Target, the preprotein translocase subunit SecB from Clostridiaceae: MKKNSVLKFTDYVVDEIIFKNNYSDEESFNIDFDIDSNVNFKDETNFELHMVVELFKSLDISPFKMRVKVTGFFQIESMEAGKKENFVKQNAVAILFPYVRALISNYTALCNVPPLILPPINVVEYIKNKSSEI

Starting design, a 75-residue minibinder: NEEENFLFLRMPYNYDGEDEEDELIVTANATKLSPEDVLLYVADLLQYFGSQGEVEVEFEGDPELAEKVDRLVNQ

The site has two parts. Binder strand 2 pairs, backbone to backbone, with the target strand running from K3 to F9. Beside it, binder helix 1 lays Y41, L45, Y48 and F49 across a largely nonpolar helical surface that includes target A94, I95, P98 and Y99. Salt bridges join binder K32 to target D11 and binder D44 to target R101.

All structures and binding effects here are computed, not measured. Each variant is built on and compared with the template, meaning the best design so far. Residues belong to the binder unless marked as the target's.

Is binding predicted to rise after D22K, T27W and A28Y?

Result: No, it falls sharply. In the template, D22 hydrogen-bonds to the backbone of target K3, T27 pairs with target L7 and F9, and A28 rests against target F9. The variant cannot be placed reliably, so its contacts are unknown. A charge reversal and two bulky rings may disrupt the strand pairing, but their effects cannot be separated.

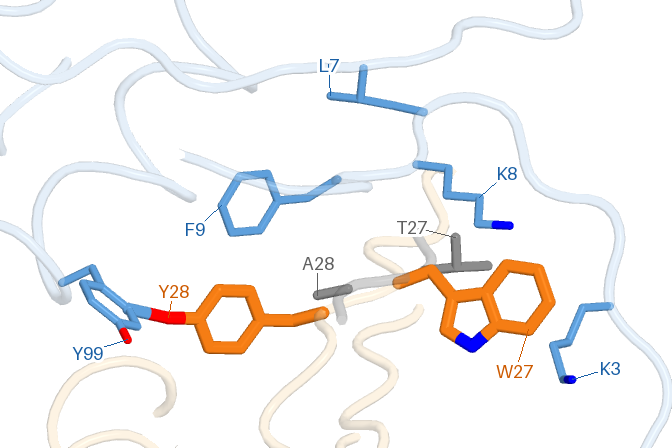
T27W and A28Y near target K3, L7, K8, F9 and Y99, with old side chains gray, new ones orange and target residues blue. The close-ups each come from a single predicted structure, whose polar contacts are dashed; the text goes by what most predictions agree on, which may be fewer bonds.

Would ordering L45M be expected to give a better binder?

Result: No, a worse one. In helix 1, leucine touches target I95, whereas methionine meets target A94. F49 also loses target I95 and N29 loses target T10, although D37 gains target A102. Branched leucine seems to fit better among this template's side chains.

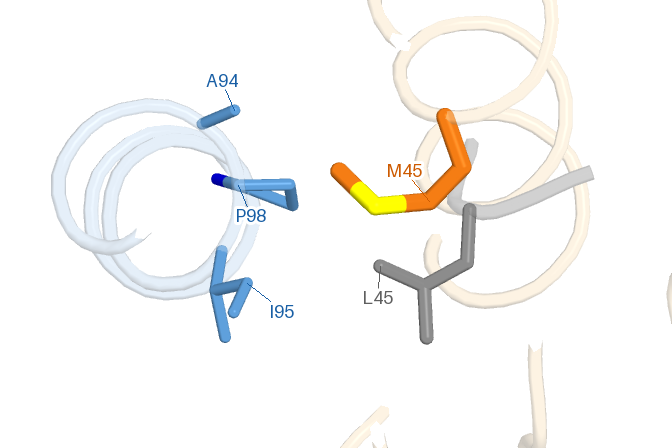
L45M beside target A94, I95 and P98.

Should Y15F be considered a predicted gain-of-binding variant?

Result: No, it is neutral. This loop residue keeps its contact with target F87 and adds target K84, suggesting that its hydroxyl contributes little.

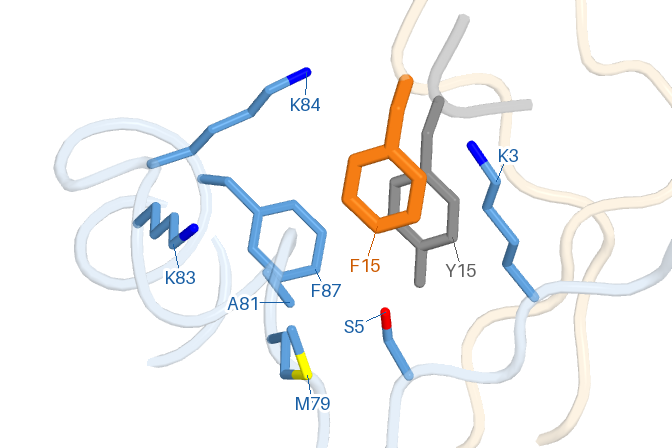
Y15F with nearby target residues, including K83, K84 and F87.

Does computed binding rise after I25L?

Result: No, it stays flat. Either residue pairs with target S5 and L7 through its backbone and leans on target V6, as suits two similar nonpolar side chains. New contacts elsewhere, including a hydrogen bond from D37 to target N106, bring no clear benefit.

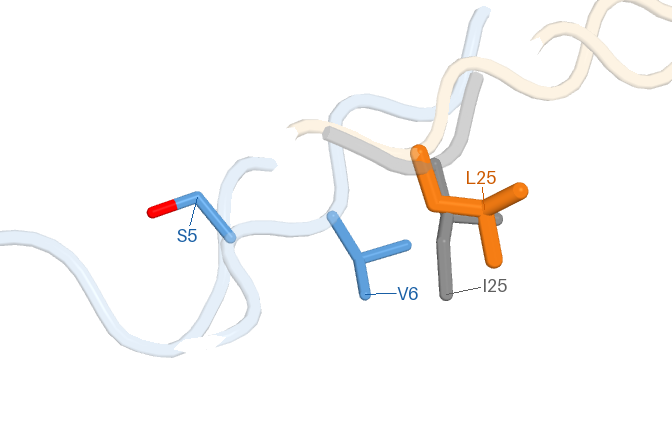
I25L beside target S5 and V6.

Would L24F, L33M and D44E give a better predicted binder than the template?

Result: No, an equivalent one. On strand 2, the larger F24 keeps target S5 and F87 and also reaches target L7 and N91. M33 still touches target Y99, and E44 preserves the charge that pairs with target R101. The extra reach yields no net gain in this combination.

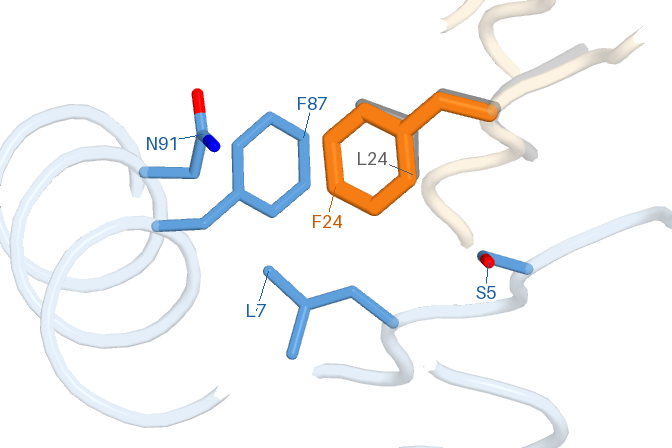
L24F among target S5, L7, F87 and N91.

Do Y15R, E23Q and I25L make a predicted gain-of-binding variant?

Result: No, the variant loses binding. Position 15 trades target F87 for target K83, and D22 loses its hydrogen bond to target K3, while Q23 and L25 maintain the strand pairing. Since I25L alone is neutral, suspicion falls on the other two mutations, which both make the binder more positive near target lysines.

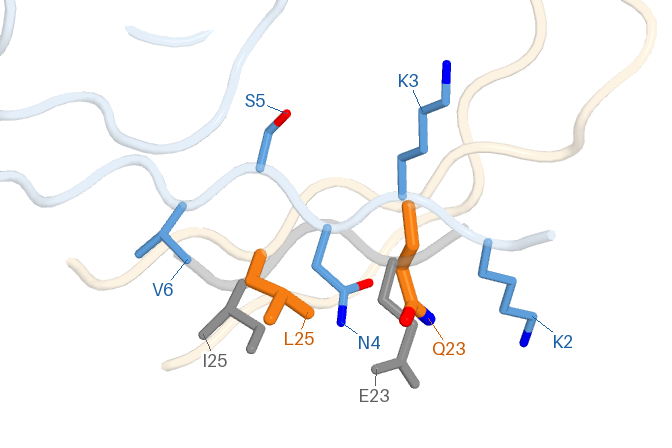
I25L and E23Q along target K2 through V6.

Is binding predicted to rise after Q47L?

Result: Yes, it rises. Glutamine at this helix 1 position has no lasting contact with the target. Leucine lies against target P120 and I121, with a backbone hydrogen bond to target N122. Elsewhere, L40 gains target P120, D37 gains target A102 and E21 settles against target K2. A nonpolar side chain probably helps by covering this nonpolar stretch of target loop. Q47L joins the template.

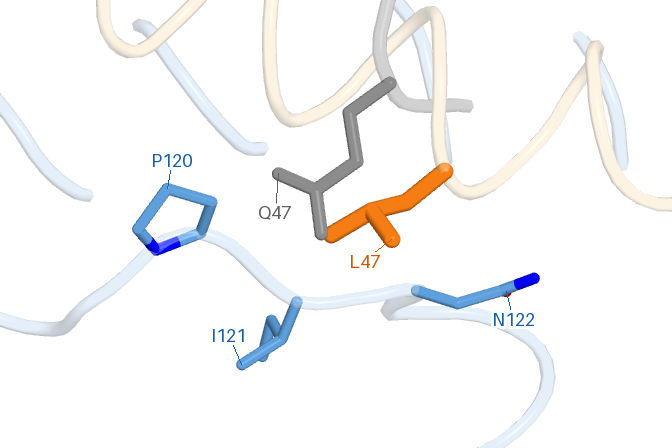
Q47L beside target P120, I121 and N122.

Would ordering E21P, D37E and Y48F be expected to improve on the new template?

Result: No, it gives a worse binder. Proline removes the salt bridge from loop position 21 to target K2. F48 keeps the ring's packing but cannot hydrogen-bond to target N91, and L45 loses target I95. New links from E37 to target N106 and from D16 to target K84 apparently do not compensate.

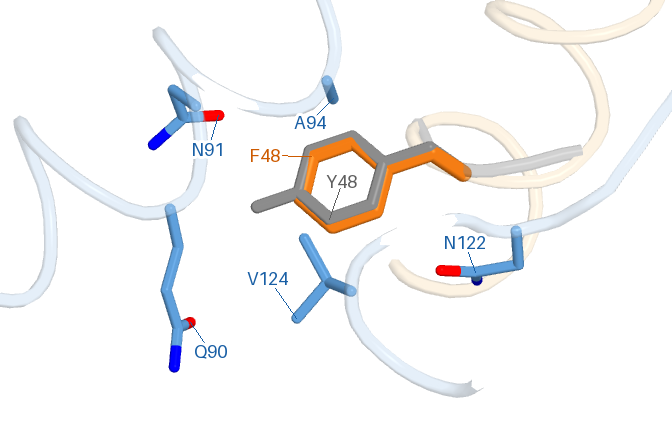
Y48F among target Q90, N91, A94, N122 and V124.

Should L24A count as a predicted gain-of-binding variant?

Result: No, it loses a great deal of binding. Alanine still touches target F87 but no longer reaches target S5. Further along the strand, I25 loses its packing with target V6, and both A28 and N29 lose contacts with target F9. A large side chain at 24 appears to keep the whole strand seated.

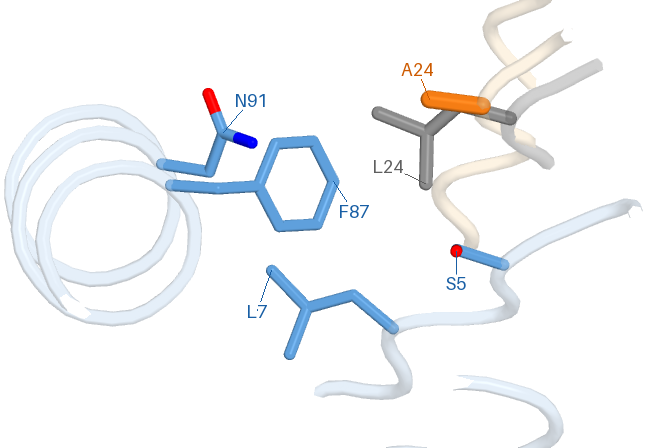
L24A among target S5, L7, F87 and N91.

Does modelled binding rise after T27E, Y41F and L72I?

Result: No, it stays level. E27 retains the strand pairing and adds contact with target K8. F41 gives up a hydrogen bond to the backbone of target I95 but still covers target I95, P98 and Y99, so the ring may matter more than the hydroxyl. Position 72, in helix 2, makes no consistent target contact either way.

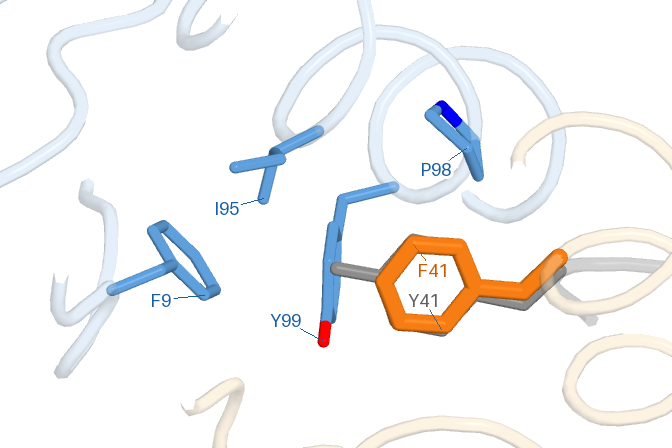
Y41F near target F9, I95, P98 and Y99.

Would E21P, L45M and Y48F give a better predicted binder?

Result: No, a worse one. The salt bridge from 21 to target K2 and the hydrogen bond from 48 to target N91 disappear again. Where leucine sits against target I95, M45 only grazes the surface, and N29 stops pairing with target F9. Any of these losses could contribute.

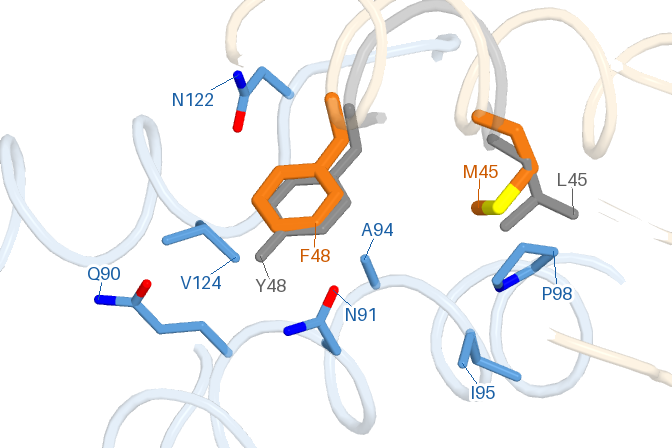
Y48F and L45M near target N91, A94, I95, P98 and V124.

Do N29P, D37E and Y48F amount to a predicted gain of binding?

Result: No, binding is neutral. Proline has no backbone NH to donate, and position 29 exchanges its hydrogen bond with target F9 for packing against it. E37 again bonds to target N106, and F48 loses the bond to target N91. The same two mutations fare worse alongside E21P, which hints that the E21 salt bridge matters.

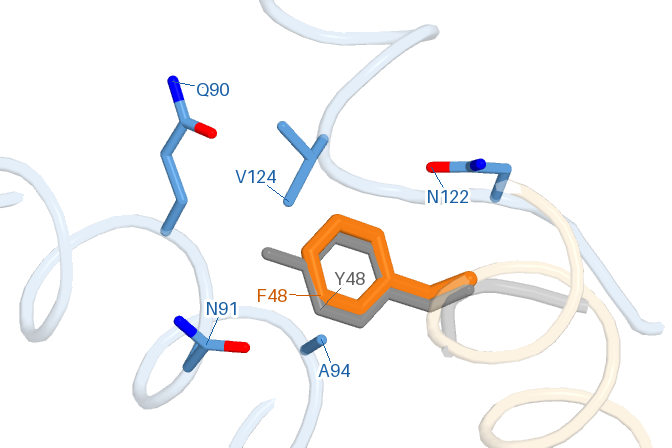
Y48F with target Q90, N91, A94, N122 and V124.

Is binding expected to rise after Y15F, K32Y and Y41D?

Result: No, it falls steeply. Y32 forfeits the salt bridge to target D11. D41 keeps target P98 but loses target I95 and Y99, putting a charge where a ring covers nonpolar surface. Position 15 shifts from target K3 and K83 to target K84. Y15F alone is neutral on the earlier template, so the other two are likelier causes.

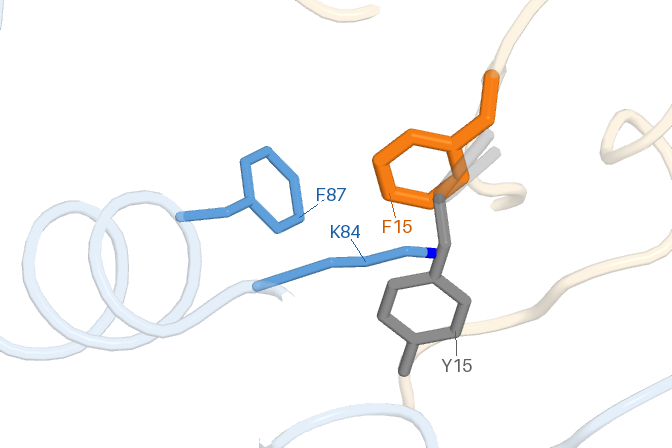
Y15F near target K84 and F87, with the old binder laid onto the new pose.

Would ordering E18D, Y41F and F49Y be expected to give a better binder?

Result: Yes, a better one. In helix 1, Y49 gives up target I95 but adds a hydrogen bond to target N91, whose amide suits a hydroxyl. F41 keeps its packing without the bond to target I95, and loop position 18 has no stable target contact before or after. F49Y is a plausible contributor, but it is not tested alone, and N29, D44 and L45 all lose contacts. All three mutations enter the template.

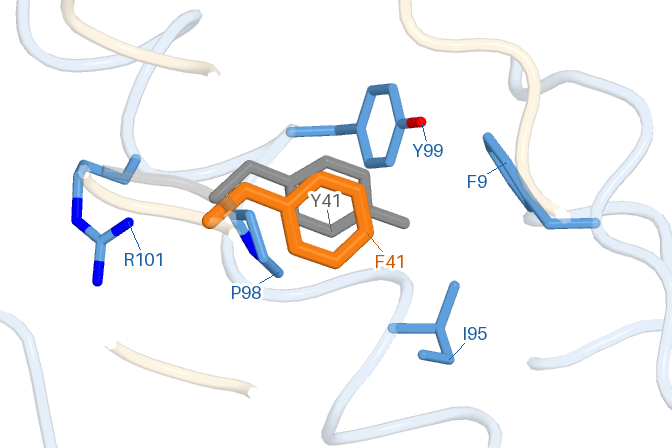
Y41F near target F9, I95, P98, Y99 and R101.

Should Y48F alone be considered a predicted gain-of-binding variant?

Result: No, it is neutral. Both rings contact target A94, N122 and V124, and phenylalanine adds target Q90. In this template Y48 has no hydrogen bond to target N91, so removing the hydroxyl probably costs little.

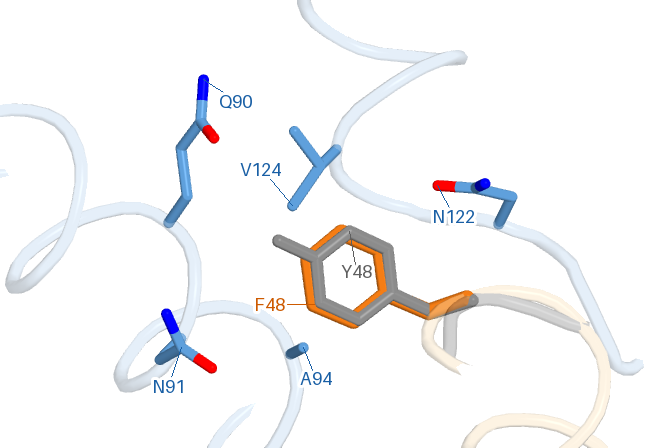
Y48F beside target Q90, N91, A94, N122 and V124.

Does predicted binding rise after L24F, N29P and L45M?

Result: Yes, it rises. F24 adds target L7 and N91 to leucine's contacts, and P29 gains target F9 while keeping the backbone hydrogen bond to target Y99. M45 meets target A94, replacing a leucine that now only brushes target I95, so the swap may sacrifice less than in the starting design. D44 regains target P98, while F41 loses target I95. The gain belongs to the combination, and all three mutations are kept.

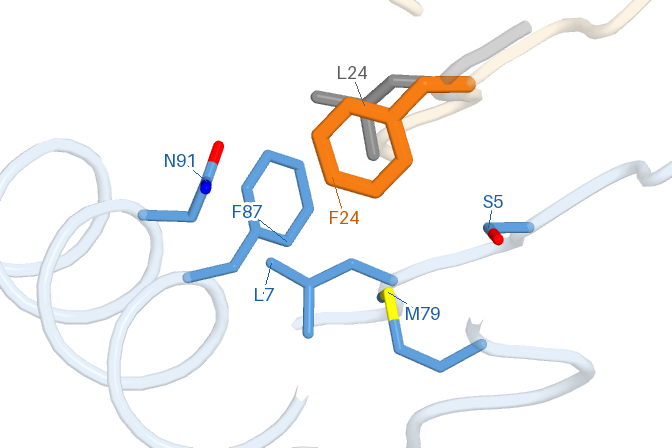
L24F among target S5, L7, M79, F87 and N91.

The best design carries E18D, L24F, N29P, Y41F, L45M, Q47L and F49Y. Its interface is modelled with confidence, and it is predicted to bind far better than the start.

Final design: NEEENFLFLRMPYNYDGDDEEDEFIVTAPATKLSPEDVLLFVADMLLYYGSQGEVEVEFEGDPELAEKVDRLVNQ

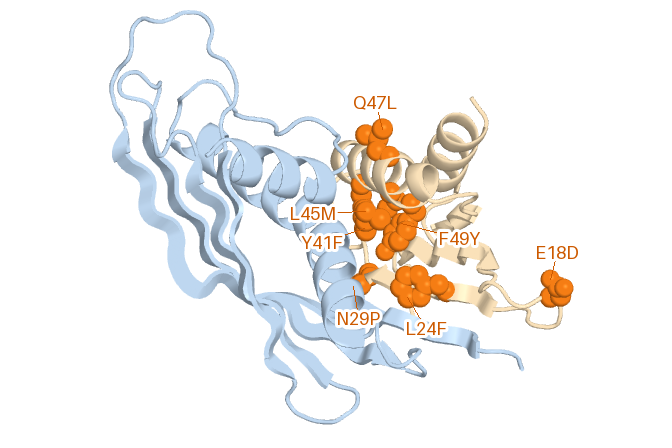
The whole final complex, with the target pale blue, the binder pale orange and side chains that differ from the start as orange spheres.

Against this target, the predictions favor a strand that pairs with target S5, L7 and F9, anchored by a large nonpolar residue at 24 against target F87. Proline is tolerated at 29. On helix 1, they favor leucine at 47 against target P120 and I121, the only gain traced to a single mutation. Either tyrosine or phenylalanine serves at 41 and 48. Tyrosine at 49, bonding to target N91, and methionine at 45 appear in favorable combinations, although L45M alone weakens predicted binding in the starting design.

The predictions also lean toward keeping E21, K32 and an acid at 44, the charge partners of target K2, D11 and R101. They disfavor shrinking 24 to alanine and, on the less certain evidence of combined mutations, arginine at 15, proline at 21, aspartate at 41, or bulky rings at 27 and 28 together with lysine at 22.